The target is the ribosomal-processing cysteine protease Prp from Lactobacillaceae.

Target sequence: MIQANFYRDEQGYISHFRITGHADSGVYGHDIVCAAVSATAIGTVNSLQTLAGLKPKIAADQQNGGLLDVNINLDTNNDKRLISQVLLENLYGTLKSIETNYGDYISLNNDSQQEKIRG

Starting nanobody, numbered sequentially along its chain: QVQLVESGGGSVQAGGSLRLSCAASGSTSSVTMFGWFRQAPGKEREGVAALAPSTGRQYYADSVKGRFTVSLDNAKNTVYLQMNSLKPEDTALYYCAAFRVRFGFGGTPSLKIYWGQGTQVTVSA

In silico complex, binder last:
């Protein structure tokens, strides 16, 4: 099962995400979801550099089912920080859509348990 | 393909409140983030508040946190900025923006930003 975790700083900005279990397993439904998650996550990491002008810290490892760990330094100007959040909210929303349709293969978590629901 | 029309600007005394509206039309289902920006005379445009439609997440500049609230009415495709405890330094032309992210084949997304025409907010001492 793919695990996707998003972490927010004290100001509510997404500063870190971690994806595990996205390495191919030979199970057809799982491999399709792995491809979708990997393409989306890699595209987002690239866009943090090309569109937001940031240099995220990336750790990637294909052993033990796959690991992608991305830390974003948000000590930057307000506009670059906002663009980074547009891209990261897009990643989260895309993965949420995948989870809705393929919930047997992906579990999406954010630090929403530390977050108050507001109307 | 996204059109934004702001309204609700005007003049108010310090300590007062205003609510800005941004009516969105066109391909709004593809919008990743709505944002409010402002530009005071002689200053660069700055982000004020933003809301992600898919999650309801709200983002605020430090200068307005606790005083301004961004919200979205999905049924009307309208984004609001509730501005309370207004100060003279909040005087600016306020713009609504819509951010759309698309992934192309090859993994590099493109970002398109749609802007409204702006609505003036003036806060007198």
């Amino acid at each position: 099962m793919i695990q996707a975790n998003f972490y927010r700083d004290e100001q509510g900005y997404i500063s870190h995400f971690r994806i595990t279990g996205h390495a191919d397993s030979g199970v057809y439904g799982h491999d399709i979801v792995c491809a979708a998650v990997s393409a989306t996550a890699i595209g987002t990491v690239n866009s943090l550099q090309t569109l937001a002008g940031l240099k995220p810290k990336i750790a990637a490892d294909q052993q033990n089912g796959g690991l992608l760990d991305v830390n974003i330094n948000l000590d930057t100007n307000n506009d670059k920080r906002l663009i980074s959040q547009v891209l990261l909210e897009n990643l989260y929303g895309t993965l949420k859509s995948i989870e809705t349709n393929y919930g047997d293969y992906i579990s999406l978590n954010n630090d929403s348990q530390q977050e108050k629901i507001r109307g | 393909q996204v059109q934004l029309v702001e309204s609700g600007g005007g003049s108010v005394q310090a300590g007062g409140s205003l609510r800005l509206s941004c009516a969105a039309s066109g391909s709004t289902s593809s919008v990743t983030m709505f944002g409010w920006f402002r530009q005071a005379p002689g200053k660069e445009r700055e982000g004020v508040a933003a809301l992600a439609p898919s999650t309801g997440r709200q983002y605020y500049a430090d200068s307005v946190k606790g005083r301004f609230t961004v919200s979205l009415d999905n049924a009307k495709n309208t984004v609001y900025l509730q501005m309370n405890s207004l100060k003279p330094e909040d005087t600016a032309l306020y713009y609504c923006a819509a951010f759309r992210v698309r992934f192309g084949f090859g993994g590099t997304p493109s970002l398109k930003i749609y802007w409204g025409q702006g609505t003036q907010v003036t806060v007198s001492a």

All structures and binding effects described here are predicted by computation, and none has been measured in a laboratory.

What does F99T do to the starting nanobody, whose CDR3 phenylalanine rests against the target's helical I83 and V86? Predicted affinity decreases sharply, and the starting design remains the template. The mutant cannot be placed reliably on the target, probably because threonine is too small and polar to cover this hydrophobic patch.

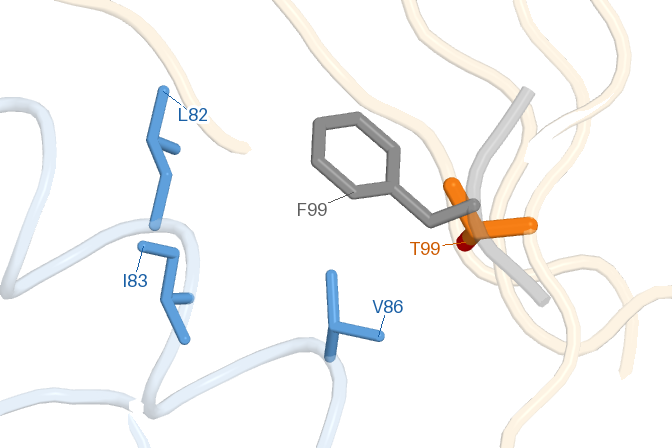
F99T beside target L82, I83 and V86, with the old side chain in gray, the new one in orange and target residues in blue. These views use one predicted model apiece and draw its polar contacts as dashes; the description keeps to bonds found in a majority of the models.

How about R57T, where the CDR2 arginine touches target E89 and forms a salt bridge with E115, but also lies against the positively charged R8? Predicted binding is stronger, and this candidate becomes the template. T57 hydrogen-bonds to target R8, and the binder's G47 backbone gains a bond to target D79. Relief of charge repulsion seems to outweigh the lost salt bridge.

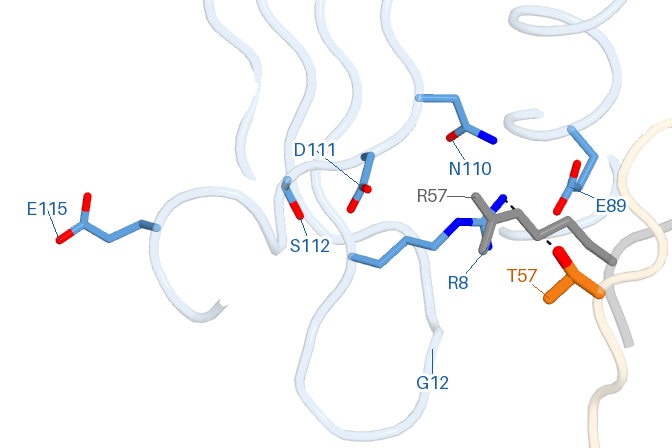
R57T with target R8, G12, E89 and E115.

Binder Y59, also in CDR2, hydrogen-bonds to target R8 and E89 and leans on Y13 and Q85, so what follows from Y59I? Predicted binding is much weaker, and the template keeps its tyrosine. No dependable complex emerges. Isoleucine has neither the hydroxyl nor the broad aromatic face, and either loss could matter.

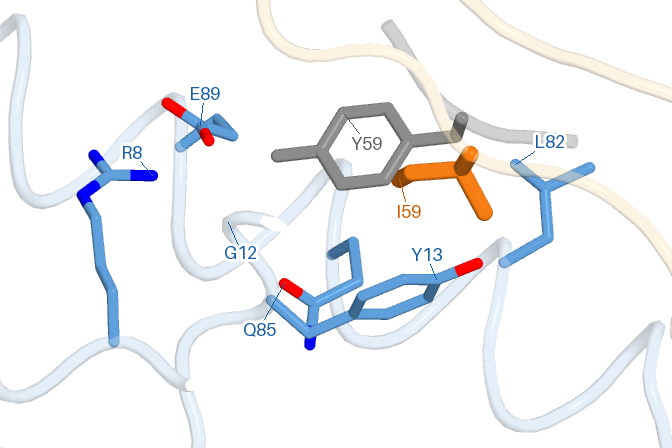
Y59I among target R8, Y13, Q85 and E89.

What if CDR3 takes F103L, G107P, T108P and P109D together? In the template, F103 grazes target N90, G107 grazes target G43, T108 has no lasting contact, and P109 sits against target S47. Predicted affinity is essentially unchanged, so the template stays. L103 brushes the target around G43 and N90, D109 skims target S47 and L51, and neither new proline engages. This stretch of loop apparently contributes little.

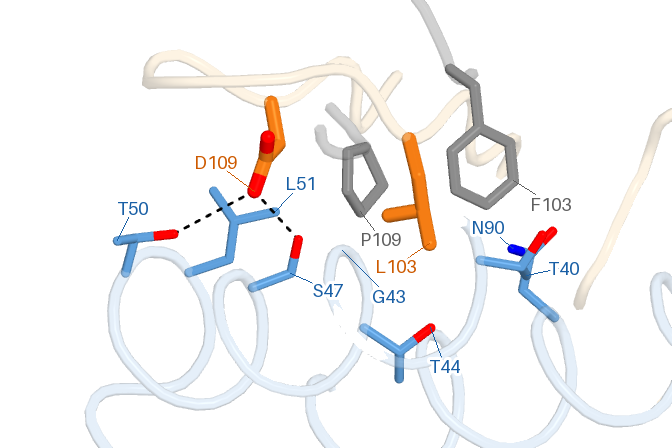
F103L and P109D near target G43, S47, L51 and N90.

Next, what comes of pairing S54N with Y59W, given that S54 only just reaches target E89, while Y59 bonds to target R8 and E89 and touches Y13 and Q85? Predicted binding holds about level, and neither mutation is kept. N54 grazes target G93. W59 lacks the tyrosine's hydrogen bonds but lies against target Y13, N78 and L82, while binder T57 gains a bond to target E89. Set beside isoleucine, this suggests that an aromatic ring is what position 59 chiefly needs.

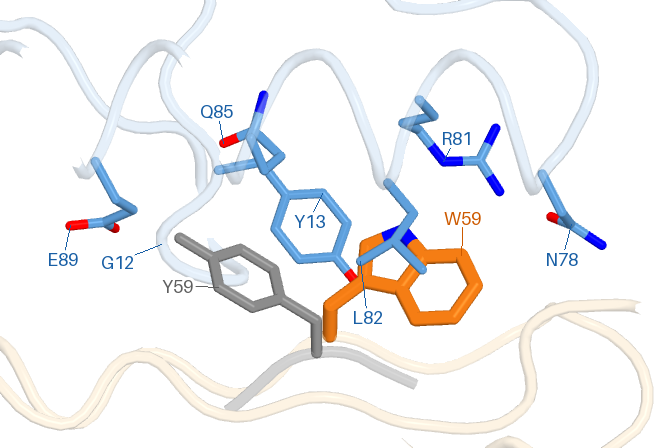
Y59W with target Y13, N78, L82 and E89.

With binder T57 bonded to target R8 and binder P109 resting on target S47, how do T57Q and P109D fare? Predicted affinity increases, and both enter the template. Q57 bonds to the backbone of target Q11 and touches G12, while D109 finds no steady partner and binder Y59 loses its bond to target R8. Glutamine's longer reach may help, though the two mutations cannot be separated here.

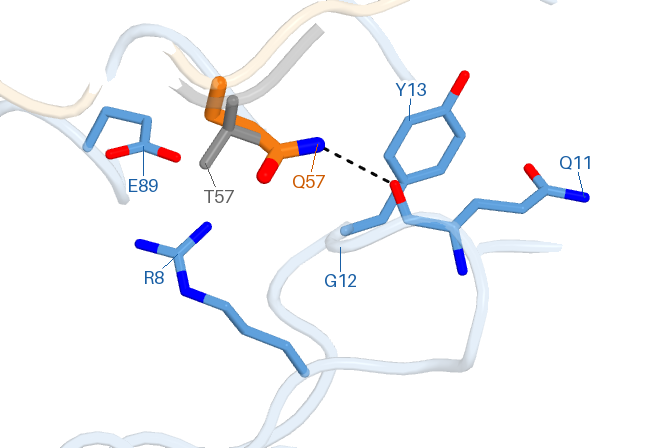
T57Q beside target R8, Q11 and G12.

What happens with T32W, F103L, G106L and G107T? T32 in CDR1 touches target V86 and hydrogen-bonds to N90, F103 brushes target T40, and the two glycines have no regular partners. The result is a large decrease in predicted affinity, and the candidate is dropped. Its placement is too uncertain to read contacts from. Tryptophan may crowd the target helix, or the loop may need its glycine flexibility.

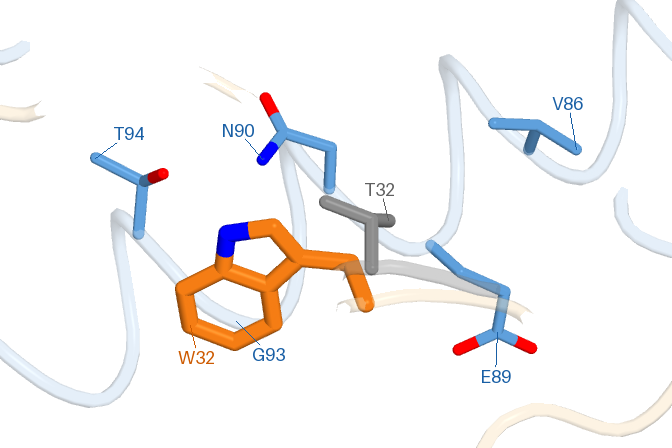
T32W with target V86, E89, N90 and G93.

Binder A52 sits against target E89, and binder V101 against target L87 and N90, so what do A52V and V101D bring? Predicted binding is far weaker, and the template stands. V52 still meets target E89, but D101 leaves target L87 and scarcely reaches N90. Binder T32, M33 and T55 lose contacts too. The cost of putting a charge against leucine is a plausible cause, although extra bulk at 52 may share the blame.

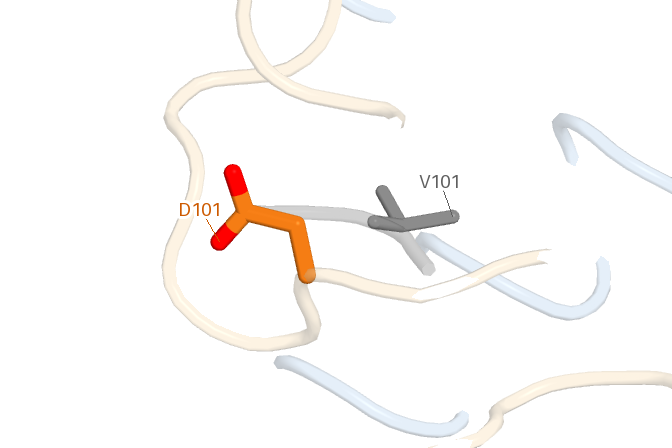
V101D with the old binder overlaid on the new pose, and no target residue near enough to draw.

Now what about T55S, which removes a methyl group from a CDR2 residue that bonds to target E89 and touches Y92? Predicted affinity increases, and serine joins the template. S55 keeps both contacts. Nearby, the binder's S54 backbone bonds to target K96, Y59 regains its bond to target R8, and Q57 trades its bond to target Q11 for contact with R8. The smaller side chain may let the loop settle more comfortably.

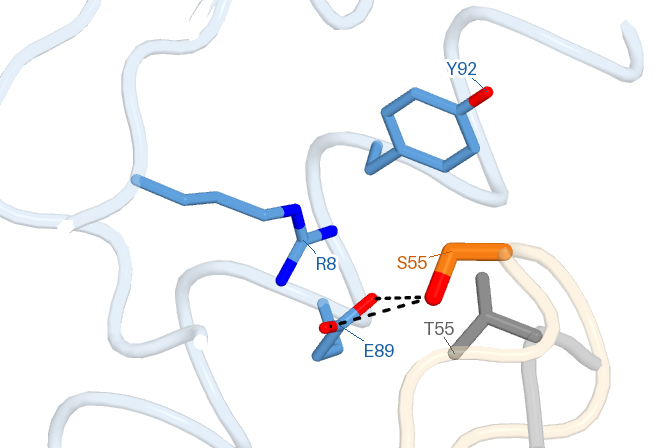
T55S beside target R8, E89 and Y92.

Where do T32S, S55I, D109E and S110K lead? At this point T32 touches target V86 and E89 and bonds to N90, S55 engages target E89 and Y92, D109 bonds to target S47, and S110 grazes target L51. Predicted affinity decreases steeply, so none is carried forward. E109 bonds to target T44 and S47, and K110 stays peripheral, but S32 retains only target N90 and I55 only target Y92. The CDR2 contacts that came with serine also vanish. Losses along the target's E89 helix probably outweigh the gain at 109.

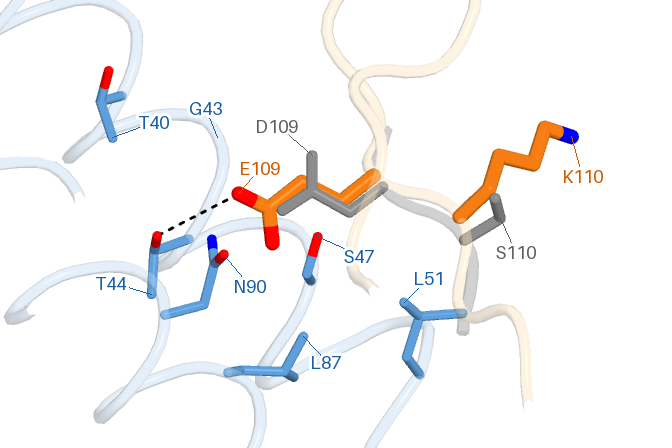
D109E and S110K near target G43, T44, S47 and L51.

How does the template respond to Q57T with D109E, when Q57 touches target R8 and G12 and bonds to Q113, and D109 bonds to target S47? Predicted binding is about the same, and the template is retained. T57 and binder S55 both bond to target R8, and E109 keeps the link to target S47. These look like even exchanges of polar contacts.

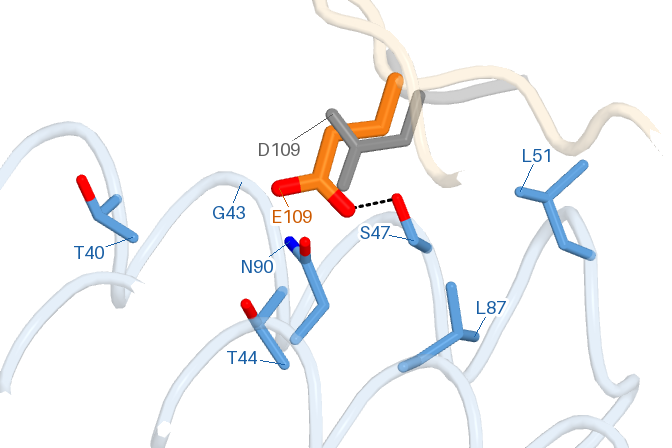
D109E with target T44, S47 and L51.

What does V101Q do alone, replacing the valine that nestles against target L87 and N90? Predicted binding is weaker, and valine stays. Q101 keeps both contacts and even adds hydrogen bonds to target S47 and N90, though binder M33 loses touch with target E89. The new bonds may not repay the cost of stripping water from the amide. A preference for a nonpolar residue here would fit the aspartate result as well.

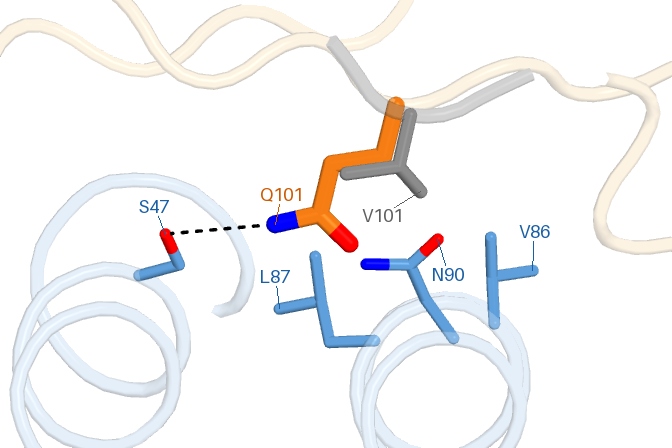
V101Q among target S47, V86, L87 and N90.

And if Q57T comes with D109N, again replacing the glutamine beside target R8, G12 and Q113 and the aspartate bonded to target S47? Predicted affinity hardly moves, and the pair is set aside. T57 bonds to target R8 and N109 to target S47, while binder Y59 loses a bond to target Q85. The negative charge at 109 appears dispensable.

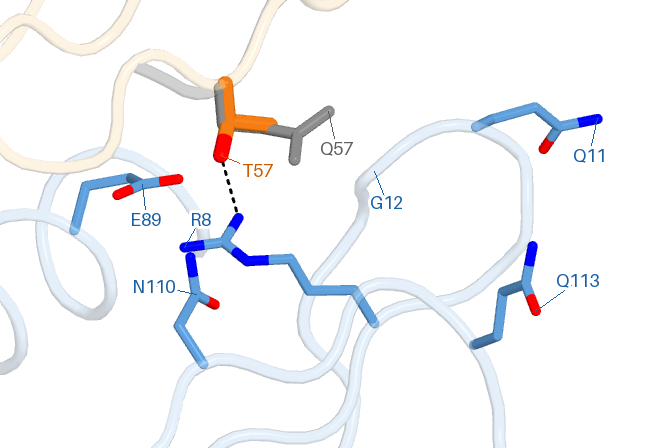
Q57T with target R8, G12 and Q113.

What should we expect from T32V, S54A, F103L and G107P? T32 touches target V86 and E89 and bonds to N90, S54 bonds through its backbone to target K96, and F103 and G107 make no sustained contact. Predicted binding is stronger, and all four pass into the template. V32 keeps the same neighbors without the hydrogen bond, A54 preserves the backbone bond, L103 makes only glancing contacts, and P107 stays clear. Binder L111 gains target V86, while D109 lets go of target S47. Valine has threonine's shape and may better suit the hydrophobic target V86, but no single mutation can take the credit.

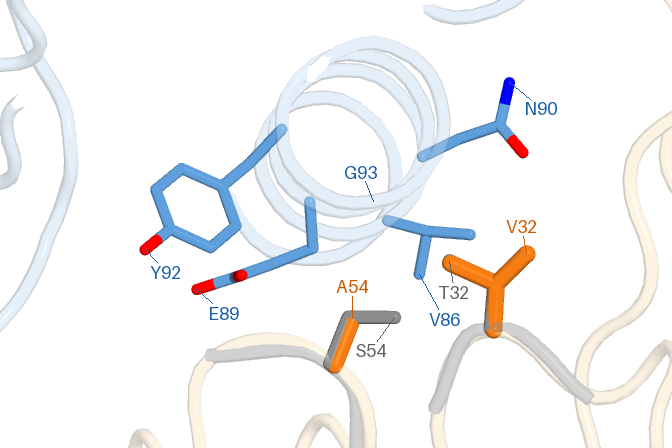
T32V and S54A beside target V86, E89, N90 and Y92.

What is the effect of A52Y, A54V, Q58Y and L103N, where A52 touches target E89, the A54 backbone bonds to target K96, Q58 grazes target Q11, and L103 skims the target around S47 and N90? Predicted affinity decreases greatly, and the template is unchanged. Y52 spreads over target Q85, V86 and E89, V54 swaps the K96 bond for contact with target G93, Y58 remains marginal, and N103 bonds to target N90. Binder M33 shifts from target Q85 and E89 to L82, and Y59 loses its bond to target R8. The bulky tyrosine at 52 may be displacing its neighbors, though the other mutations could contribute.

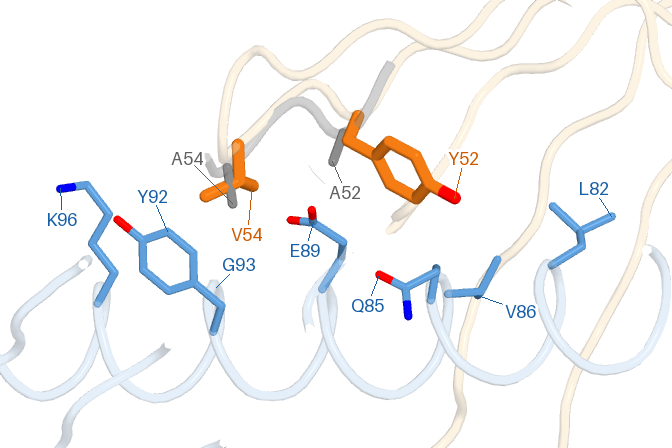
A52Y and A54V with target Q85, V86, E89, G93 and K96.

The best design overall carries T32V, S54A, T55S, R57Q, F103L, G107P and P109D. Its predicted binding is far stronger than that of the starting nanobody, and its interface is modelled with confidence.

Final sequence: QVQLVESGGGSVQAGGSLRLSCAASGSTSSVVMFGWFRQAPGKEREGVAALAPASGQQYYADSVKGRFTVSLDNAKNTVYLQMNSLKPEDTALYYCAAFRVRLGFGPTDSLKIYWGQGTQVTVSA

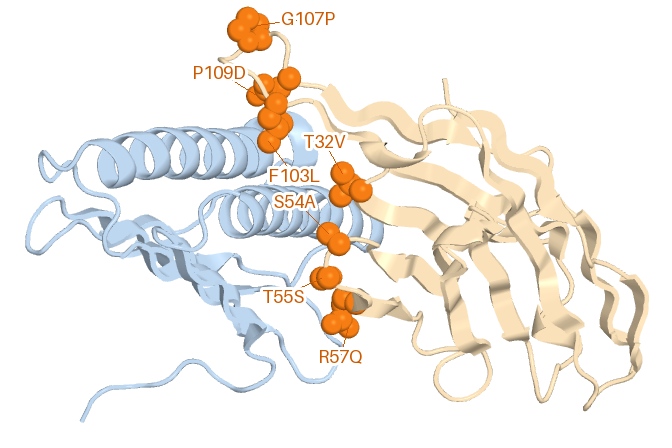
The final complex, with the target in pale blue, the binder in pale orange and the side chains that differ from the start as orange spheres.

So what does this target want from a binder? The predictions favor nonpolar cover for the target helix around L82, I83, V86 and L87, supplied by binder V32, M33, F37, F99, V101 and L111. Among the residues tried, phenylalanine suits 99 and compact valine suits 101. For the target's polar R8, E89 and K96, they favor a CDR2 with small residues at 52 and 54, serine at 55, an uncharged polar residue at 57 and an aromatic ring at 59. Binder positions 103 and 107 to 109 appear more forgiving.

The predictions argue against a positive charge at 57, losing the ring at 59 or 99, and a polar or charged residue at 101. Bulk at 32 or 52 and loss of the hydroxyl at 55 also look unfavorable, although that evidence comes only from combined mutations.